An antibody approaching this site on a DUF35 domain-containing protein from Burkholderiales faces mixed chemistry. Arginines on the target's loops offer charge pairing, while nearby leucines, histidines and aromatic rings offer surfaces to cover, and any polar group buried in the process needs a partner to replace the water it loses. All structures and binding outcomes here come from computational prediction, not from experiment.

Target sequence: MTANDGETQEWQKCAHCGRAIPAMPRYPRAICDVCCALLTDASGRRVAFVNEDAFGGLTGFYVGTEPPEPYLLHECFIGAAVFHAQEGRFGGVVVQADLP

Starting antibody Fv: VH: DVQLVESGGGLVQPGGSRKLSCAASGFTFSDYDMHWVRQAPEKGLEWVAYILFTGSEKYYADTVKGRFTISRDNPKNTLFLQMTSLRSEDTAMYYCARENVDERYDDDWLDVWGAGTTVTVSS VL: DIQLTQSPASLAVSLGQRVTISCRASESLGSLGIYKLQWYQQKPGQPPKLLIYAASNLESGVPARFSGSGSGTDFSLNIHPVEEDDIAMYFCQQSKGGTETFGGGTKLEIK

Modelled complex:
Amino acid sequence: MTANDGETQEWQKCAHCGRAIPAMPRYPRAICDVCCALLTDASGRRVAFVNEDAFGGLTGFYVGTEPPEPYLLHECFIGAAVFHAQEGRFGGVVVQADLP
Amino acid sequence: DVQLVESGGGLVQPGGSRKLSCAASGFTFSDYDMHWVRQAPEKGLEWVAYILFTGSEKYYADTVKGRFTISRDNPKNTLFLQMTSLRSEDTAMYYCARENVDERYDDDWLDVWGAGTTVTVSS
Amino acid sequence: DIQLTQSPASLAVSLGQRVTISCRASESLGSLGIYKLQWYQQKPGQPPKLLIYAASNLESGVPARFSGSGSGTDFSLNIHPVEEDDIAMYFCQQSKGGTETFGGGTKLEIK
Repeated sequence: MTANDGETQEWQKCAHCGRAIPAMPRYPRAICDVCCALLTDASGRRVAFVNEDAFGGLTGFYVGTEPPEPYLLHECFIGAAVFHAQEGRFGGVVVQADLP
Repeated sequence: DVQLVESGGGLVQPGGSRKLSCAASGFTFSDYDMHWVRQAPEKGLEWVAYILFTGSEKYYADTVKGRFTISRDNPKNTLFLQMTSLRSEDTAMYYCARENVDERYDDDWLDVWGAGTTVTVSS
Repeated sequence: DIQLTQSPASLAVSLGQRVTISCRASESLGSLGIYKLQWYQQKPGQPPKLLIYAASNLESGVPARFSGSGSGTDFSLNIHPVEEDDIAMYFCQQSKGGTETFGGGTKLEIK
């Protein structure tokens, strides 16, 4: 069996930058990890999200703060583009572009 | 009008097998995640299984894992539940249910239910 | 699996009174103000019908006398004023993650 040619991996494009990412049929507008590293609040402060299973899910925080300053919204931004962070149905963090 | 119609229930002996069908109409079936939910006589609701709208992802309740298989035939607008190694505690009304899909917030609620089909496991 | 505990198991009230049904989860059902908890009504001989989604949102076509509240692990369904049409079983349901569970149900009767 040839590698890659025998694989059934489906692919989709990052909804922000167009980079190929593994297909997530439930999350067709997901963005890649590189774009996730650019997320901000409405004022332009960098934010990040993690999944903390002990507290039942998604936790947001302002990047570079110690102790972590909480970010209590799931809405987030890259410039004028709007995204929403969510706990994936199958685990992990998923960030999707809003519908146009 | 949106409709789900289950079939394939009936009497079966312990250890037996049965395949349930759910015919969907009035909506684009291949856009929706689907579930099976059961209800034993005079009891509450028990979630049984989930299948992604493409059919590529499936999840099961611990009580049925390894014995039941959910599947779908999107061109035929049909959901299935293959049941094997049936036990008396599997006796129930089996409902198929459509999950609402809201891609924005990943909202997961069962907005359309069928009338159900009864499986009775009895020796 | 997340377990849901409903209380009371049954109750009987007079027409026009307020009913509160409780649902407690074994772990938090969400974060960032979004809680994946639904309420369903099931009348005798019928399949369940969605009333409330995401803890507090009223499904289209459901009367405004139904409301949901709560966060984290503790949720409530309120009915006020109770009408004869409300005789039914009521179930909470969590939709967090890839598995789902229902509460044990609450039977509402009119005395």

Residues are numbered sequentially along each chain. At the start, acidic heavy-chain residues meet target R26, R29 and R89, while light-chain L32 lies against a largely hydrophobic patch around target L58. This design is the initial lead, and each mutant is built on and compared with the current lead.

Heavy-chain Y105->L + light-chain K96->A is predicted to leave binding about the same. In the lead, Y105 rests against target H74 and H84, and K96 hydrogen-bonds to the backbone of target G56. The mutant cannot be placed confidently, so this is weak evidence that either side chain is dispensable.

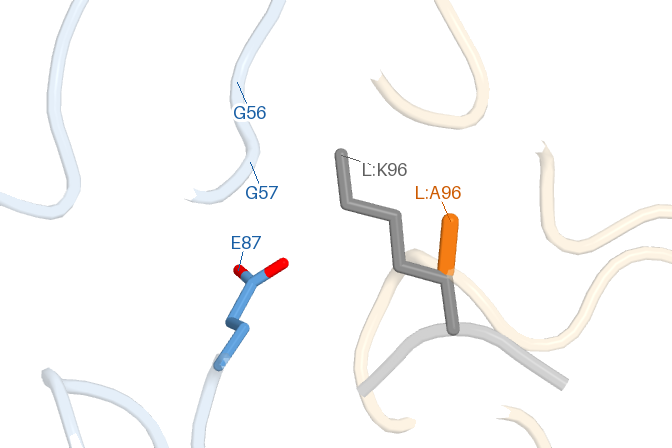
Light-chain K96->A near target G56, G57 and E87, with the old side chain gray, the new one orange and target residues blue. In every panel, a dashed line is a polar contact in that particular model; the discussion ignores those that don't recur across predictions.

For heavy-chain Y105->W + D106->E, the predicted effect is neutral. Tryptophan keeps both target histidines and also reaches Q86. The longer E106 loses the aspartate's salt bridge to target R26 and its hydrogen bonds to Y27 and Q86, but heavy-chain D107 takes over the salt bridge, which may compensate.

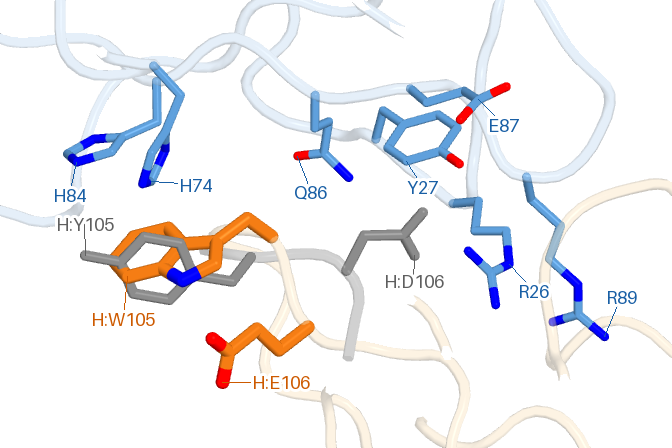
Heavy-chain Y105->W + D106->E with target R26, Y27, H74, H84 and Q86.

Heavy-chain D33->L + E103->D + D106->Y + light-chain S31->I is predicted to bind more weakly. It removes two carboxylates paired with target R26, shortens the one reaching R29, and adds bulk beside L58. Lost charge pairing is a plausible cause, though the new pose is uncertain.

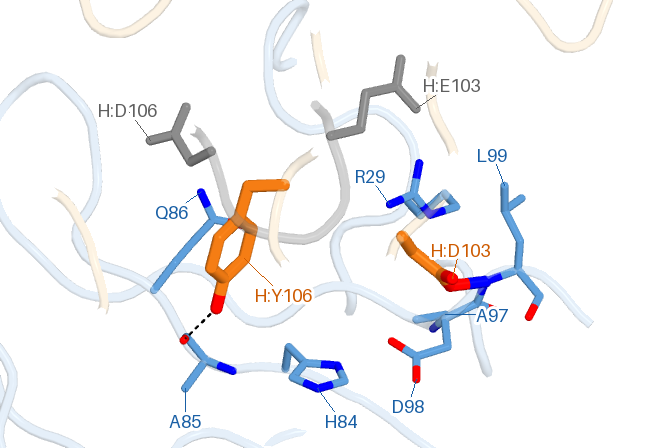
Heavy-chain D106->Y + E103->D with target R29, H84, Q86 and D98.

Heavy-chain E103->L + D106->G makes little difference to predicted binding. Leucine trades the salt bridge with target R29 for nonpolar contact with R29 and L99, while glycine only grazes Q86. Heavy-chain D107 again steps in at target R26, suggesting that this loop has a spare acid. The starting design remains the lead.

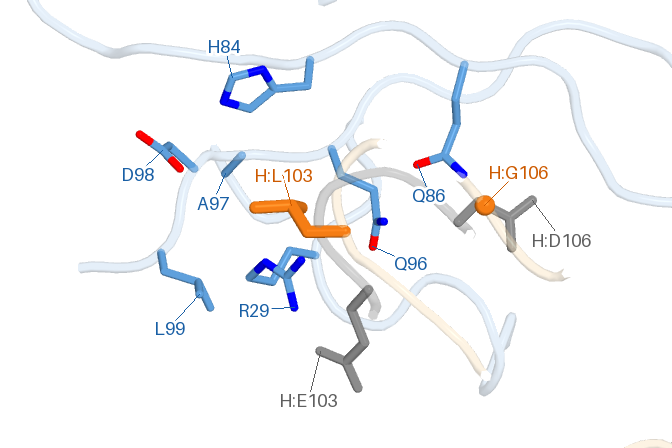
Heavy-chain E103->L + D106->G with target R29, Q86, Q96 and L99.

Light-chain Y35->H + G97->R is predicted to bind about as tightly as the current lead. Neither residue at position 35 touches the target consistently. The new arginine leans on target F55, but the added contact brings no evident net benefit.

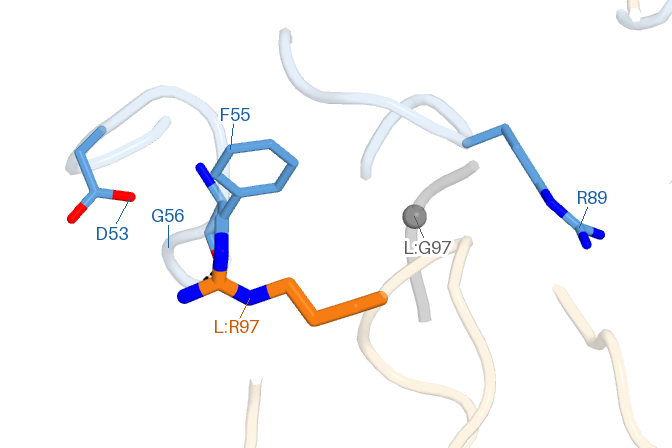
Light-chain G97->R with target D53, F55, G56 and R89.

Heavy-chain S56->T + D108->V is predicted to improve binding. Position 56 makes no lasting contact in either form. Valine gives up a salt bridge to target R89 and sits against that side chain instead, while heavy-chain L52 gains contact with target R26. Since heavy-chain E99 and light-chain E100 already pair with R89, a third acid may not repay the cost of shedding its water. The pair is carried forward as the current lead.

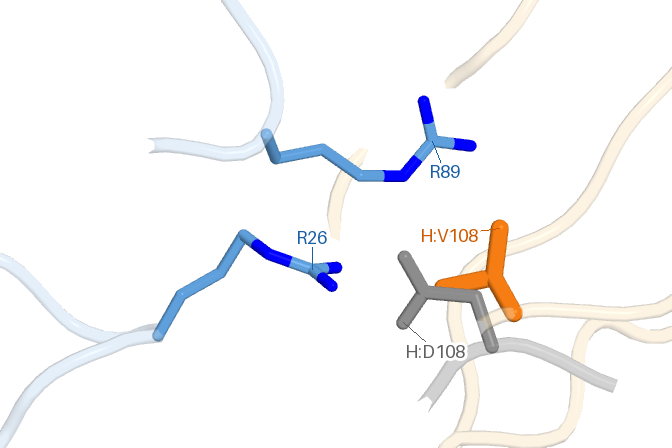
Heavy-chain D108->V with target R26 and R89.

Heavy-chain Y50->F + Y59->N + E99->V + light-chain S31->Q is predicted to impair binding severely. In the lead, Y50 hydrogen-bonds to target R26, both tyrosines touch F90, E99 bridges R26 and R89, and S31 bonds to the L58 backbone. With all of these disturbed and no reliable pose, the loss cannot be assigned to one substitution.

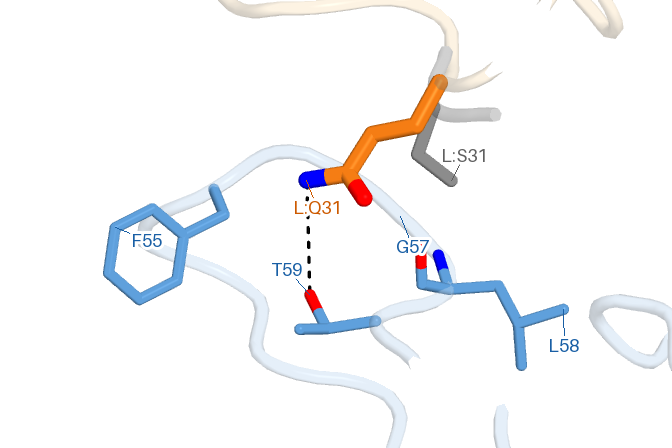
Light-chain S31->Q with target F55, G57, L58 and T59.

For heavy-chain Y105->T + D106->Q + light-chain S31->N + E100->K, the predicted effect is strongly negative. The ring against target H74 and H84 is gone, an acid serving R26 is neutralized, and a positive charge replaces a partner of R89. Repulsion there is plausible, but no dependable structure confirms it.

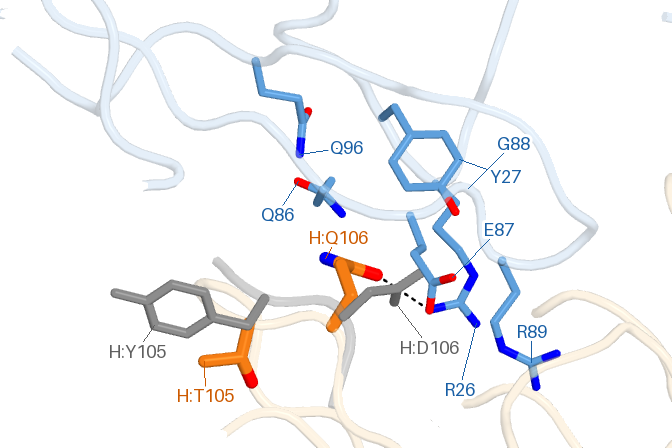
Heavy-chain D106->Q + Y105->T with target R26, Y27, Q86 and R89.

Heavy-chain D33->M + R104->K + Y105->E + light-chain I34->L is predicted to bind much more weakly. D33 pairs with target R26 in the lead, and the other three residues cover target H74 and H84. The mutant's placement is unresolved, but losing both a salt bridge and an aromatic surface could account for the drop.

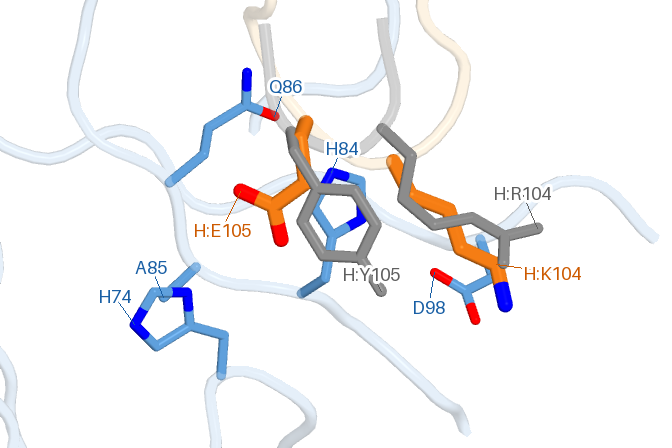
Heavy-chain Y105->E + R104->K with target H74, H84, Q86 and D98.

Heavy-chain D106->G + light-chain S31->G is predicted to boost binding greatly. G106 surrenders its bonds to target R26, Y27 and R89, and G31 loses the hydrogen bond to L58. Their neighbors gain: the backbone of heavy-chain E103 bonds to target Q86, and light-chain L32 engages F49. Glycine may let these loops settle more closely. D106->G was neutral alongside E103->L in the starting design, so context may matter, and neither glycine earns sole credit. Both enter the current lead.

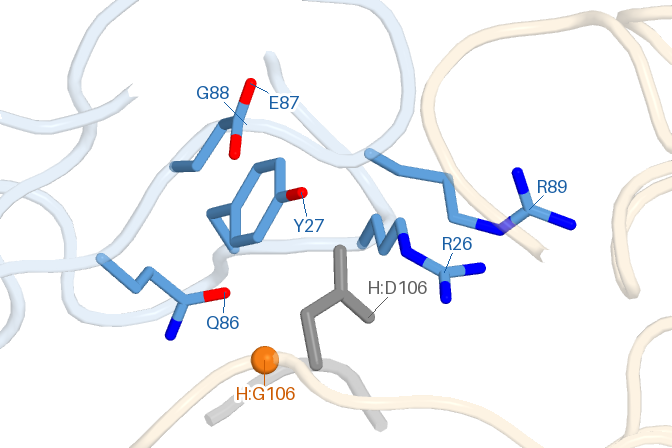
Heavy-chain D106->G with target R26, Y27, Q86 and R89.

Heavy-chain Y105->F + light-chain G30->N is predicted to diminish binding sharply. Phenylalanine keeps the ring that lies on target H74 and H84 but lacks the hydroxyl, while asparagine adds a side chain where glycine skims target G56 and E87. No trustworthy pose emerges, and the old contacts do not reveal which change matters.

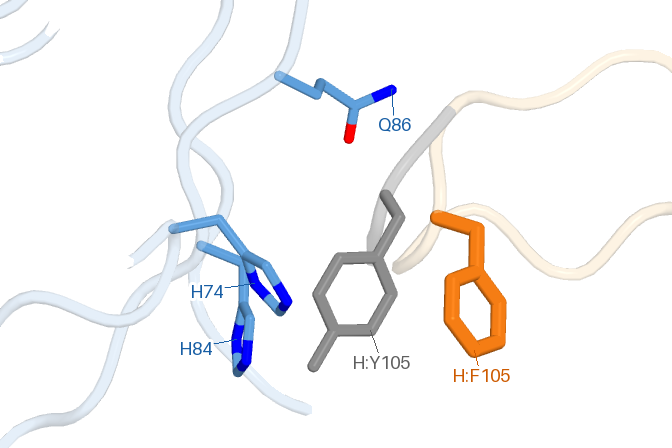
Heavy-chain Y105->F with target H74, H84 and Q86.

Heavy-chain T56->V + light-chain G31->I + L32->Y + G97->Y is predicted to bind far more weakly. L32 normally nestles among target F49, L58, L72 and H74, with G31 lightly touching the same area, while positions 56 and 97 have no persistent contacts. Enlarging both 31 and 32 may crowd the patch, though the mutant's pose is doubtful.

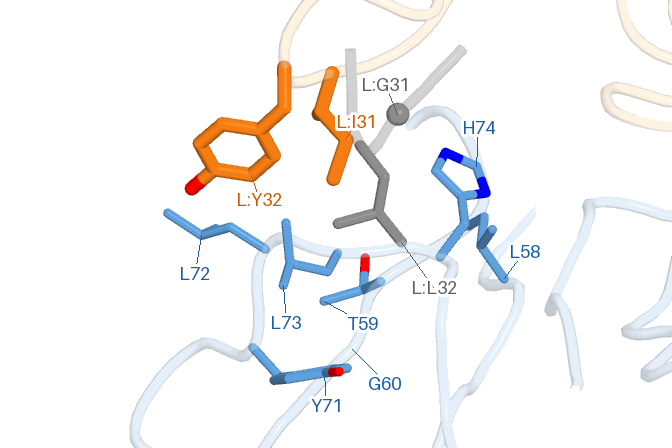
Light-chain L32->Y + G31->I, laid onto the earlier design's pose, with target L58, T59, L72 and H74.

Heavy-chain V101->F + light-chain K96->R is predicted to bind more tightly. Position 101 only brushes target R26 before and after. Arginine exchanges lysine's backbone hydrogen bond to target G56 for salt bridges with D53 and E87 and a hydrogen bond to N51. Its broad guanidinium group can serve several partners, making it the likelier contributor. This mutant becomes the current lead.

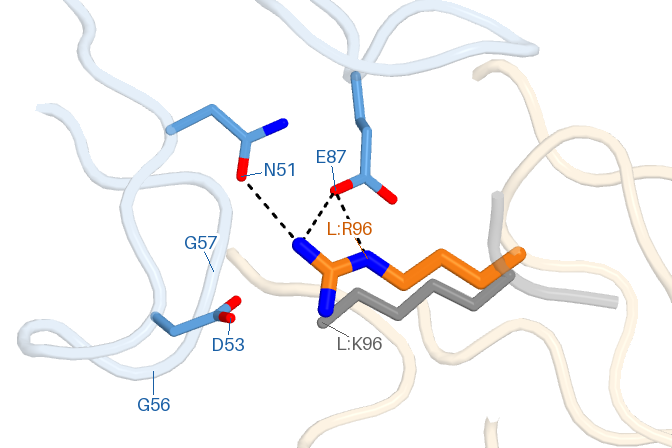
Light-chain K96->R with target N51, D53, G56 and E87.

For heavy-chain F53->H + D107->A + light-chain I34->V + E100->D, the predicted effect is positive. H53, V34 and D100 retain their predecessors' contacts with target P25, H74 and R89, respectively, and position 107 has no stable partner. Light-chain L32 gains a backbone-to-backbone hydrogen bond with target L58, while light-chain R96 loses its bond to N51. Smaller side chains may allow a closer fit, but the contacts offer no clear explanation. All four substitutions join the lead.

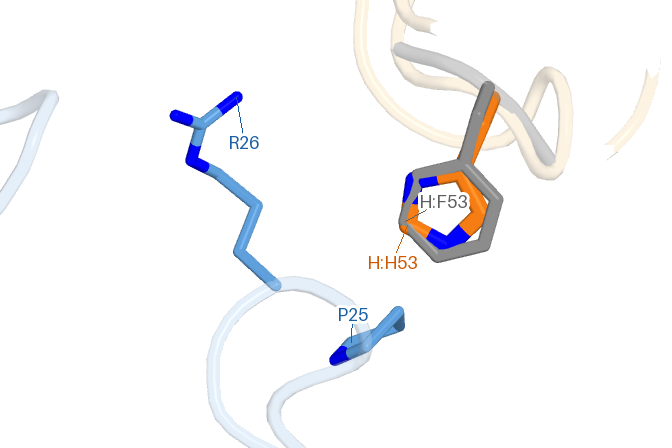
Heavy-chain F53->H with target P25 and R26.

Heavy-chain L52->K + light-chain L32->F is predicted to impair binding heavily. Lysine puts a positive charge where leucine touches target P25 and R26, and phenylalanine brings a rigid ring to the patch around target L58. Repulsion or crowding could be responsible; the model cannot settle on a pose.

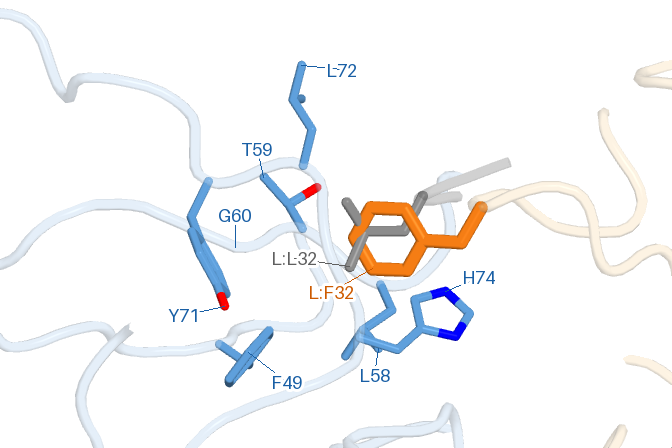
Light-chain L32->F with target F49, L58, L72 and H74.

Heavy-chain R104->Y + light-chain D100->I is predicted to diminish binding greatly. Tyrosine keeps contact with target H84 and hydrogen-bonds to H74, but forfeits the salt bridge to D98. Isoleucine loses the one to target R89, and heavy-chain L52 and H53 no longer touch P25. The new contacts apparently cannot offset these losses, and the lead stands.

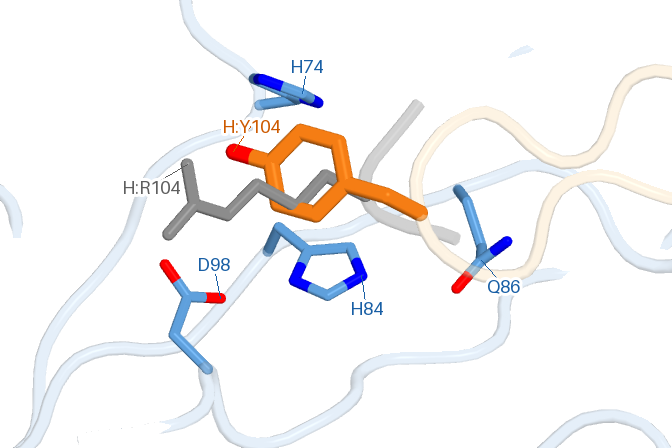
Heavy-chain R104->Y with target H74, H84, Q86 and D98.

The best design overall carries heavy-chain F53->H + S56->T + V101->F + D106->G + D107->A + D108->V and light-chain S31->G + I34->V + K96->R + E100->D. It is predicted to bind much more tightly than the starting antibody, with a confidently modelled interface.

Final sequence: VH: DVQLVESGGGLVQPGGSRKLSCAASGFTFSDYDMHWVRQAPEKGLEWVAYILHTGTEKYYADTVKGRFTISRDNPKNTLFLQMTSLRSEDTAMYYCARENFDERYGAVWLDVWGAGTTVTVSS VL: DIQLTQSPASLAVSLGQRVTISCRASESLGGLGVYKLQWYQQKPGQPPKLLIYAASNLESGVPARFSGSGSGTDFSLNIHPVEEDDIAMYFCQQSRGGTDTFGGGTKLEIK

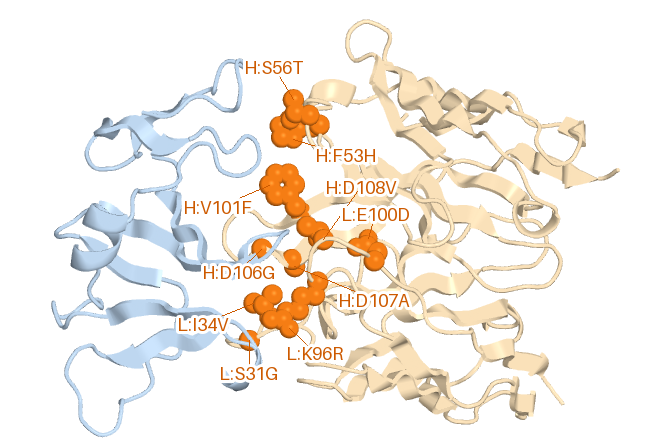
The final complex, with the target pale blue, the antibody pale orange and side chains that differ from the start as orange spheres.

The predictions favor selective charge pairing, although substitutions were always tested in groups and single-position preferences remain inferences. Acids at heavy-chain 33 and 99 and light-chain 100 serve target R26 and R89, and heavy-chain E103 pairs with R29. Arginines at heavy-chain 104 and light-chain 96 meet the target's own acids, D98 for the former and D53 and E87 for the latter.

Around these pairs, the favored interface has leucine at light-chain 32 on the F49, L58 and L72 patch, and leucine at heavy-chain 52 against target P25 and R26. Tyrosines at heavy-chain 50 and 59 cover target F90, and another at 105 covers H74 and H84, where tryptophan also appears tolerated in the starting design. Glycines at heavy-chain 106 and light-chain 31 and small nonpolar residues at heavy-chain 107 and 108 suggest that loop fit can outweigh extra acids. The predictions argue against bulky groups at light-chain 31, aromatic rings at light-chain 32, positive charges beside the target's arginines, and removing the acids at heavy-chain 33 and 99 or light-chain 100.